# Recognition of a Bacteroides acyltransferase by a helical minibinder

The target is an acyltransferase from Bacteroides, or possibly one domain of it.

Target sequence: MFHYQSKMEHILTNTLASFVQKKITIGREVAISWYVNIMDTDMHQIFDNDKQINCDQEIHIGNHVWIGANSFIGKNANISDNIIIGSSSFVKGTIKRSGYIYAGFPISPIKQFTKWL

The site comprises a helix, which exposes Met8, Ile11, Leu12, Leu16 and Phe19 among more polar residues, and the neighboring strands and loops. The binder has 91 residues and four helices.

Starting binder: SVMNVLFPNDDGSNQAQINRNVIRFLALLLREVRKALARSDSREAARQFRPFLRATREARRLARNGGSTHQQVKRQFERVLQALERFADAA

All structures and binding outcomes here are computational estimates, with no measurement behind them. Each variant is built from and compared with the reference, the best design up to that point.

1. G12P+A46R+Q48R+A91V leaves predicted binding about the same, and the starting design remains the reference. Binder positions 12, 46 and 48 make no lasting contact with the target before or after, and the terminal residue only grazes target Lys7 as either alanine or valine. Such peripheral positions appear to have little influence.

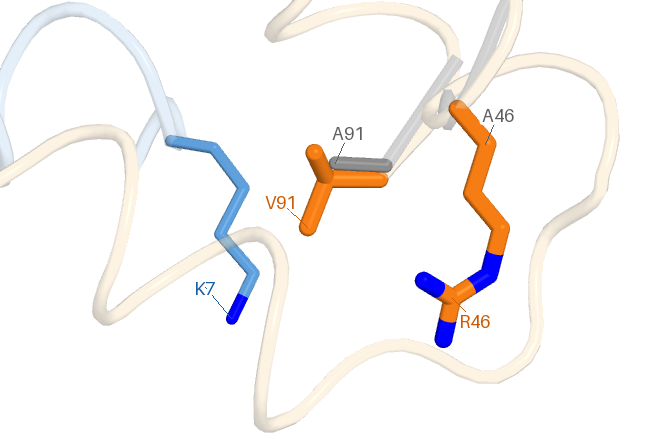
A91V and A46R near target Lys7, with the old binder overlaid on the new pose; in close-ups, old side chains are gray, new ones orange and target residues blue. Each close-up shows one of several predicted models, with close polar atoms joined by dashes; the description keeps to bonds found in a majority of the models.

2. V2A+R20K+L84F ranks worse and is discarded. In the reference, binder Arg20 forms a salt bridge with target Glu58, and Leu84 in helix 4 nestles against target Met8, Ile11 and Leu12. Lysine keeps the charge, but phenylalanine may be too bulky for the leucine's place. The variant has no reliable pose in which to check this.

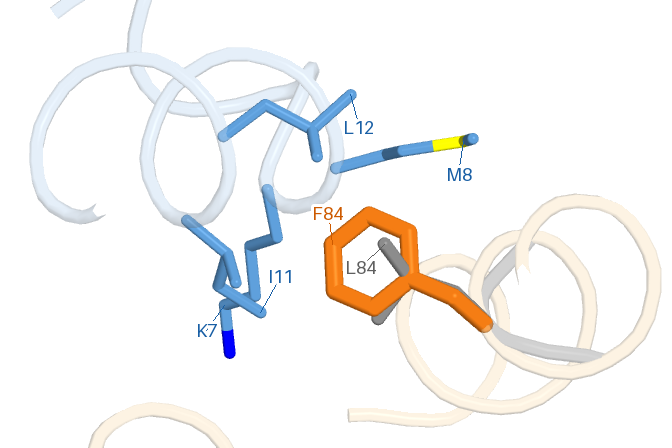
L84F overlaid on the reference pose, with target Lys7, Met8, Ile11 and Leu12.

3. With V2M+V5A+V33I, predicted binding is weaker, and the reference stands. Val5 in binder helix 1 covers target Leu16 and Phe19, whereas Val2 and Val33 have little or no contact. Alanine would cover less of that hydrophobic surface, a plausible cost, although the variant cannot be placed with confidence.

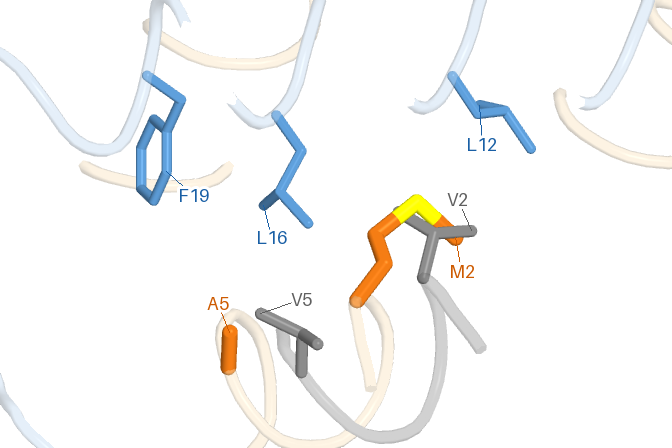
V5A and V2M beside target Leu12, Leu16 and Phe19.

4. L29Y+E32L+L81I+L84I also ranks worse and is dropped. All four positions face the target helix: Leu29 meets target Thr15, Glu32 meets Asn14 and Thr15, and both helix 4 leucines meet Met8. The replacements add bulk, remove a polar partner and introduce β-branching, which helices accommodate less readily. No dependable pose emerges to distinguish these effects.

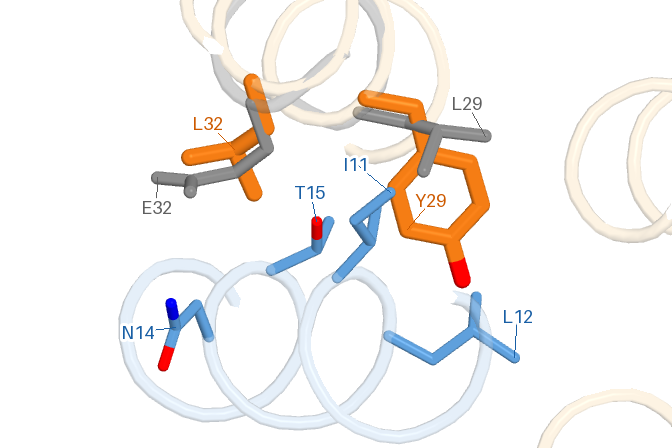
E32L and L29Y overlaid on the reference pose, with target Ile11, Leu12, Asn14 and Thr15.

5. V5K+L28R+E32Q weakens predicted binding and is not kept. Binder Val5 and Leu28 both rest against target Phe19, and both become positively charged, while glutamine neutralizes Glu32. Burying charge on a nonpolar surface is generally costly and may be the problem here, but the variant's placement is uncertain.

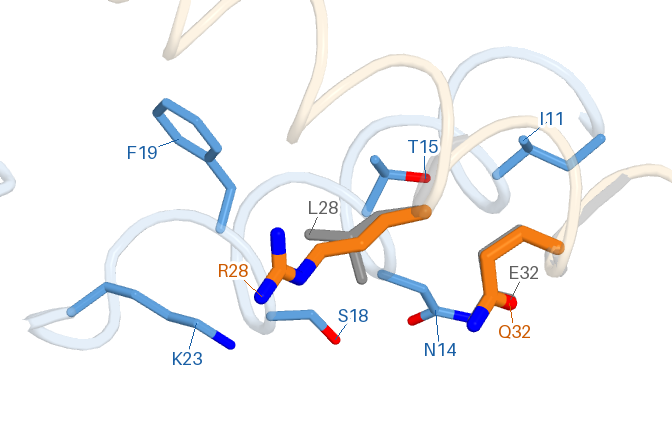
L28R and E32Q overlaid on the reference pose, with target Ile11, Asn14, Thr15, Ser18 and Phe19.

6. R24A+R31P+L84I ranks worse, gives no trustworthy pose and is set aside. Binder Arg24 lies against target Phe19, hydrogen-bonds to its backbone and pairs with target Glu58; alanine is too short for these roles. Proline cannot supply Arg31's hydrogen bond to target Ser18 and may distort helix 2. The share due to L84I is unknown.

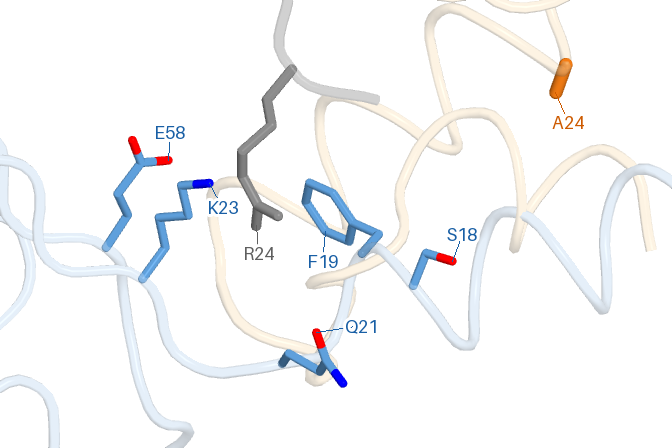
R24A overlaid on the reference pose, with target Ser18, Phe19 and Glu58.

7. Predicted binding is weaker for A16L+E85L+F87T, so the reference is unchanged. Binder Glu85 contacts target Met8, while Ala16 only brushes target Asn78 and Thr94, and Phe87 brushes Ile11. These modest contacts do not explain the result, and the variant lacks a credible pose.

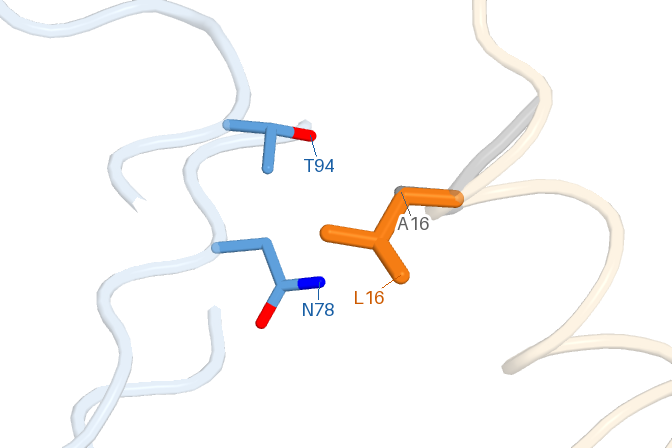
A16L overlaid on the reference pose, with target Asn78 and Thr94.

8. R20W+R24Y+G66P ranks far better and becomes the reference. The binder shifts, and both former arginines give up their salt bridges to target Glu58. Trp20 instead lies on target Ile26 and Ile38, Tyr24 meets Phe19 and Lys22, and Pro66, where glycine made no stable contact, sits against Ser33 and Trp34. Binder Asn14 and Gln17 gain hydrogen bonds to the backbone of target Ile26. Covering hydrophobic strand residues probably pays more than exposed ion pairs do, though the credit belongs to the replacements jointly.

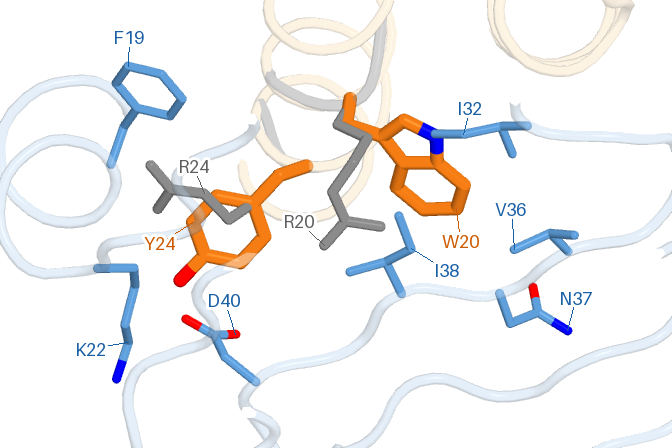
R24Y and R20W, with the old binder overlaid on the new pose, near target Phe19, Lys22, Ile32, Val36 and Ile38.

9. A16R+Q17E+Y24R makes predicted binding much weaker and is rejected. Binder Ala16 sits against target Val30; the far longer arginine reaches the Ile32 backbone and Trp34 instead, and the pose moves. Positions 14 and 17 lose their hydrogen bonds to the target strands. Binder Arg24 gains a salt bridge with target Asp40, and helix 2 picks up Met39, Thr41 and Met43, apparently without making up the loss.

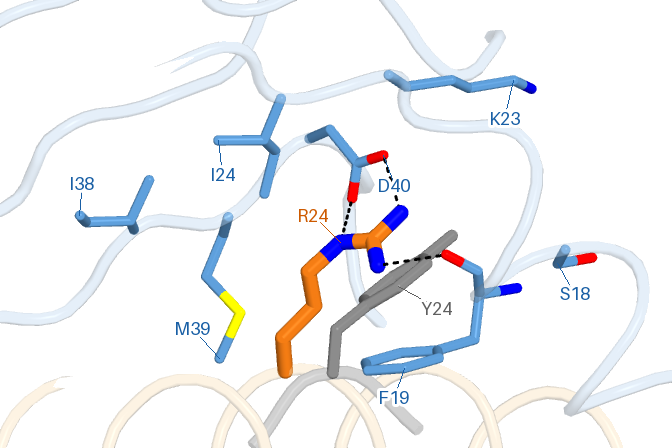
Y24R with target Ser18, Phe19, Ile24, Ile38 and Asp40.

10. Q17E+Y24R+L28M ranks better and is adopted as the reference. Binder Glu17 now holds the hydrogen bond to the target Ile26 backbone, Arg24 lies along target Phe19 and Ile24, and Met28 keeps leucine's contacts with Ser18 and Phe19. Arginine's aliphatic stem and methionine's flexible chain can both follow a nonpolar surface. Variant 9 shares Q17E+Y24R, so its poor showing probably reflects A16R, although L28M may also contribute to the difference.

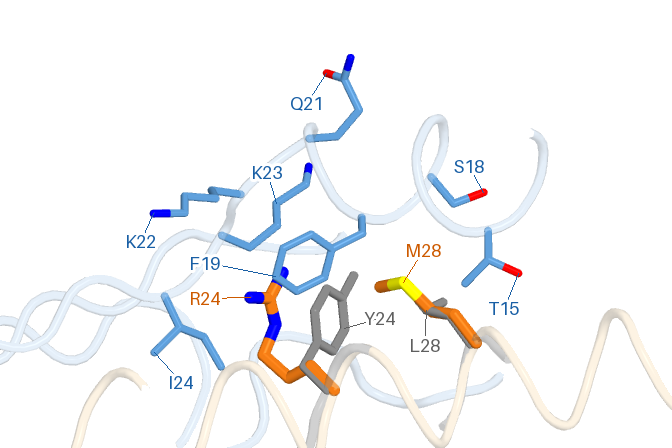
Y24R and L28M with target Thr15, Ser18, Phe19, Lys22 and Ile24.

11. W20V+R31K+E85D makes no appreciable difference to the ranking, and variant 10 remains the reference. Binder Trp20 spans target Ile26, Val36, Asn37 and Ile38, whereas valine settles on Ile24 and Ile26. Position 31 stays clear of the target, and Asp85 still touches target Met8. In this combination a smaller hydrophobic residue suffices at position 20, so the indole ring seems dispensable.

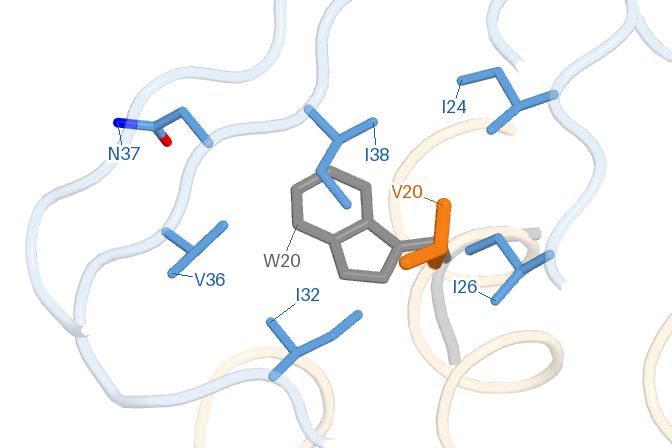
W20V with target Ile24, Ile26, Val36, Asn37 and Ile38.

12. L29N+P66D+L84I ranks far worse and is abandoned, with no convincing pose. Asparagine puts a polar group at the edge of target Ile11 and Leu12, aspartate puts a charge where binder Pro66 meets target Trp34, and isoleucine reshapes the contact with target Met8. L84I recurs from variants 4 and 6, which casts suspicion on it, but it never appears alone.

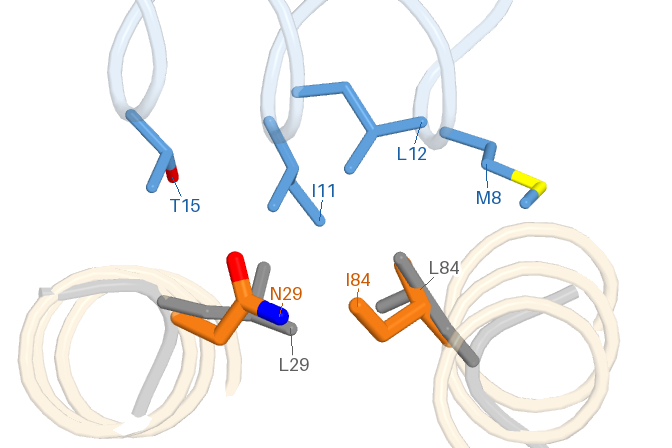
L84I and L29N overlaid on the reference pose, with target Met8, Ile11, Leu12 and Thr15.

13. For W20M+N21Q+P66I, predicted binding is much weaker, and the reference holds. Binder Met20 contacts target Ile32 and Ile38 but leaves Ile26, Gln21 stays on target Phe19, and Ile66 moves to Trp34 and Tyr35. Binder Ala16 loses target Val30, and Glu17 its bond to the Ile26 backbone. As in variant 9, helix 2 gains contacts around target Asp40, Thr41 and Met43, suggesting that this region is a poor exchange for the one around Ile26.

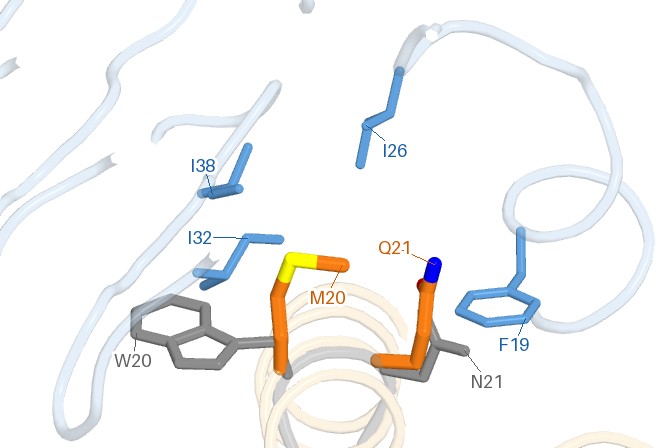
W20M and N21Q, with the old binder overlaid on the new pose, near target Phe19, Ile26, Ile32 and Ile38.

14. L29D+R64K+A88Y ranks far worse and is not carried forward. Aspartate brings charge close to target Ile11 and Leu12. Lysine may not reproduce the hydrogen bonds from binder Arg64 to target Asn37 and the Val36 backbone, and tyrosine may not fit where Ala88 approaches target Lys7 and Met8. Without a reliable pose, each remains a possibility.

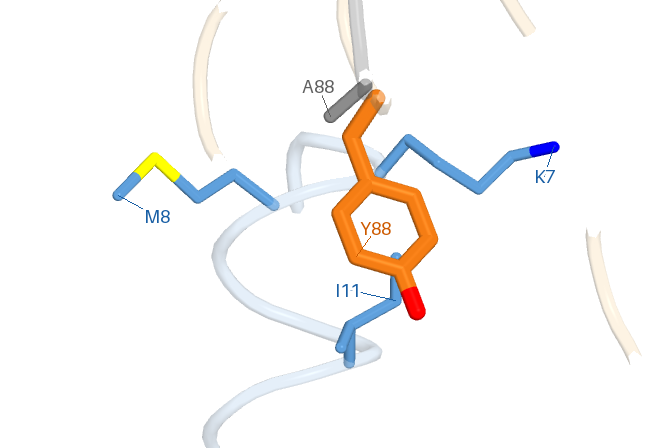
A88Y overlaid on the reference pose, with target Lys7, Met8 and Ile11.

15. A27P+R31K+A36L+T56S strengthens predicted binding and becomes the reference. Binder Ala36 hardly reaches target Ile11, but leucine packs against both Ile11 and Lys7. Binder Val33 also gains target Ile11, Leu81 gains Leu12, and Ser13 forms a main-chain hydrogen bond with target Glu29, while Glu17 loses its bond to Ile26. Positions 27, 31 and 56 make no sustained contact, so A36L is the likeliest contributor, though indirect effects, especially from the proline, cannot be excluded.

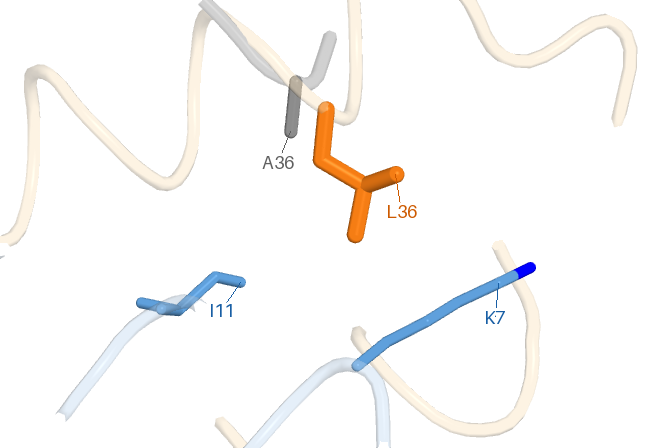
A36L with target Lys7 and Ile11.

16. N9G+W20R+N21Q ranks far worse, yields no secure pose and leaves the reference in place. Binder Asn9 makes no lasting contact, Asn21 touches target Phe19, and Trp20 covers the strand surface around Ile26 and Ile38. Returning a charge to that surface is a likely penalty. However, glycine may loosen the binder's loop, and N21Q also occurs in the much poorer variant 13.

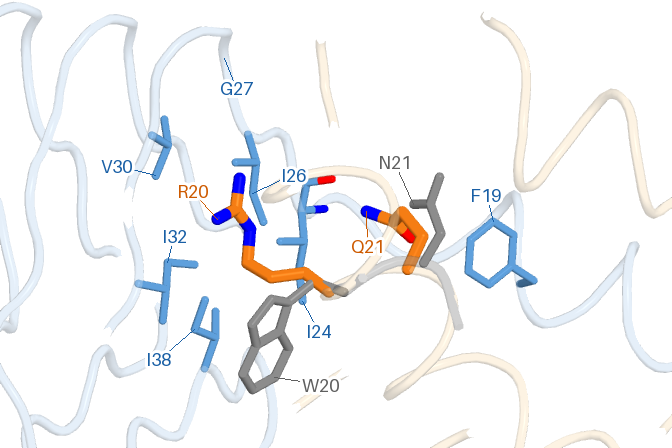
W20R and N21Q overlaid on the reference pose, with target Phe19, Ile24, Ile26, Ile32 and Ile38.

Variant 15 is the best design overall. It carries Q17E+R20W+A27P+L28M+R31K+A36L+T56S+G66P, with position 24 back at its original arginine. It ranks far better than the starting design, and its interface is predicted with confidence.

Final binder: SVMNVLFPNDDGSNQAEINWNVIRFLPMLLKEVRKLLARSDSREAARQFRPFLRASREARRLARNPGSTHQQVKRQFERVLQALERFADAA

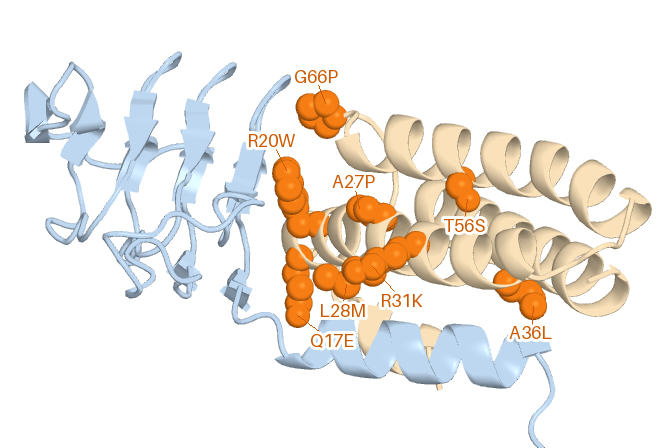
The final complex, with the target in pale blue, the binder in pale orange and side chains that differ from the start as orange spheres.

The predictions favor a binder that covers both the target helix and the adjacent strands. On the helix, target Leu16 and Phe19 call for nonpolar partners such as binder Val5 and Phe25, with Leu6, Met28 and the stem of Arg24 further surrounding Phe19. Around target Met8, Ile11 and Leu12, the favored arrangement has leucines at binder positions 36, 81 and 84 and a small Ala88.

On the strands, the predictions favor a hydrophobic residue at position 20 that reaches target Ile26, either tryptophan or valine, with a small Ala16 against target Val30 and Pro66 against Trp34. Polar contacts border these patches: binder Asp11 and Ser13 with target Arg28 and Glu29, Glu32 with target Asn14, and Arg64 with target Val36 and Asn37.

Since replacements were always tested in groups, the cautions are inferences. The predictions disfavor variants that bring new charge onto the hydrophobic patches, add bulk at positions 16, 84 or 88, put isoleucine at 84, or trade the Ile26 region for contacts around target Asp40 to Met43.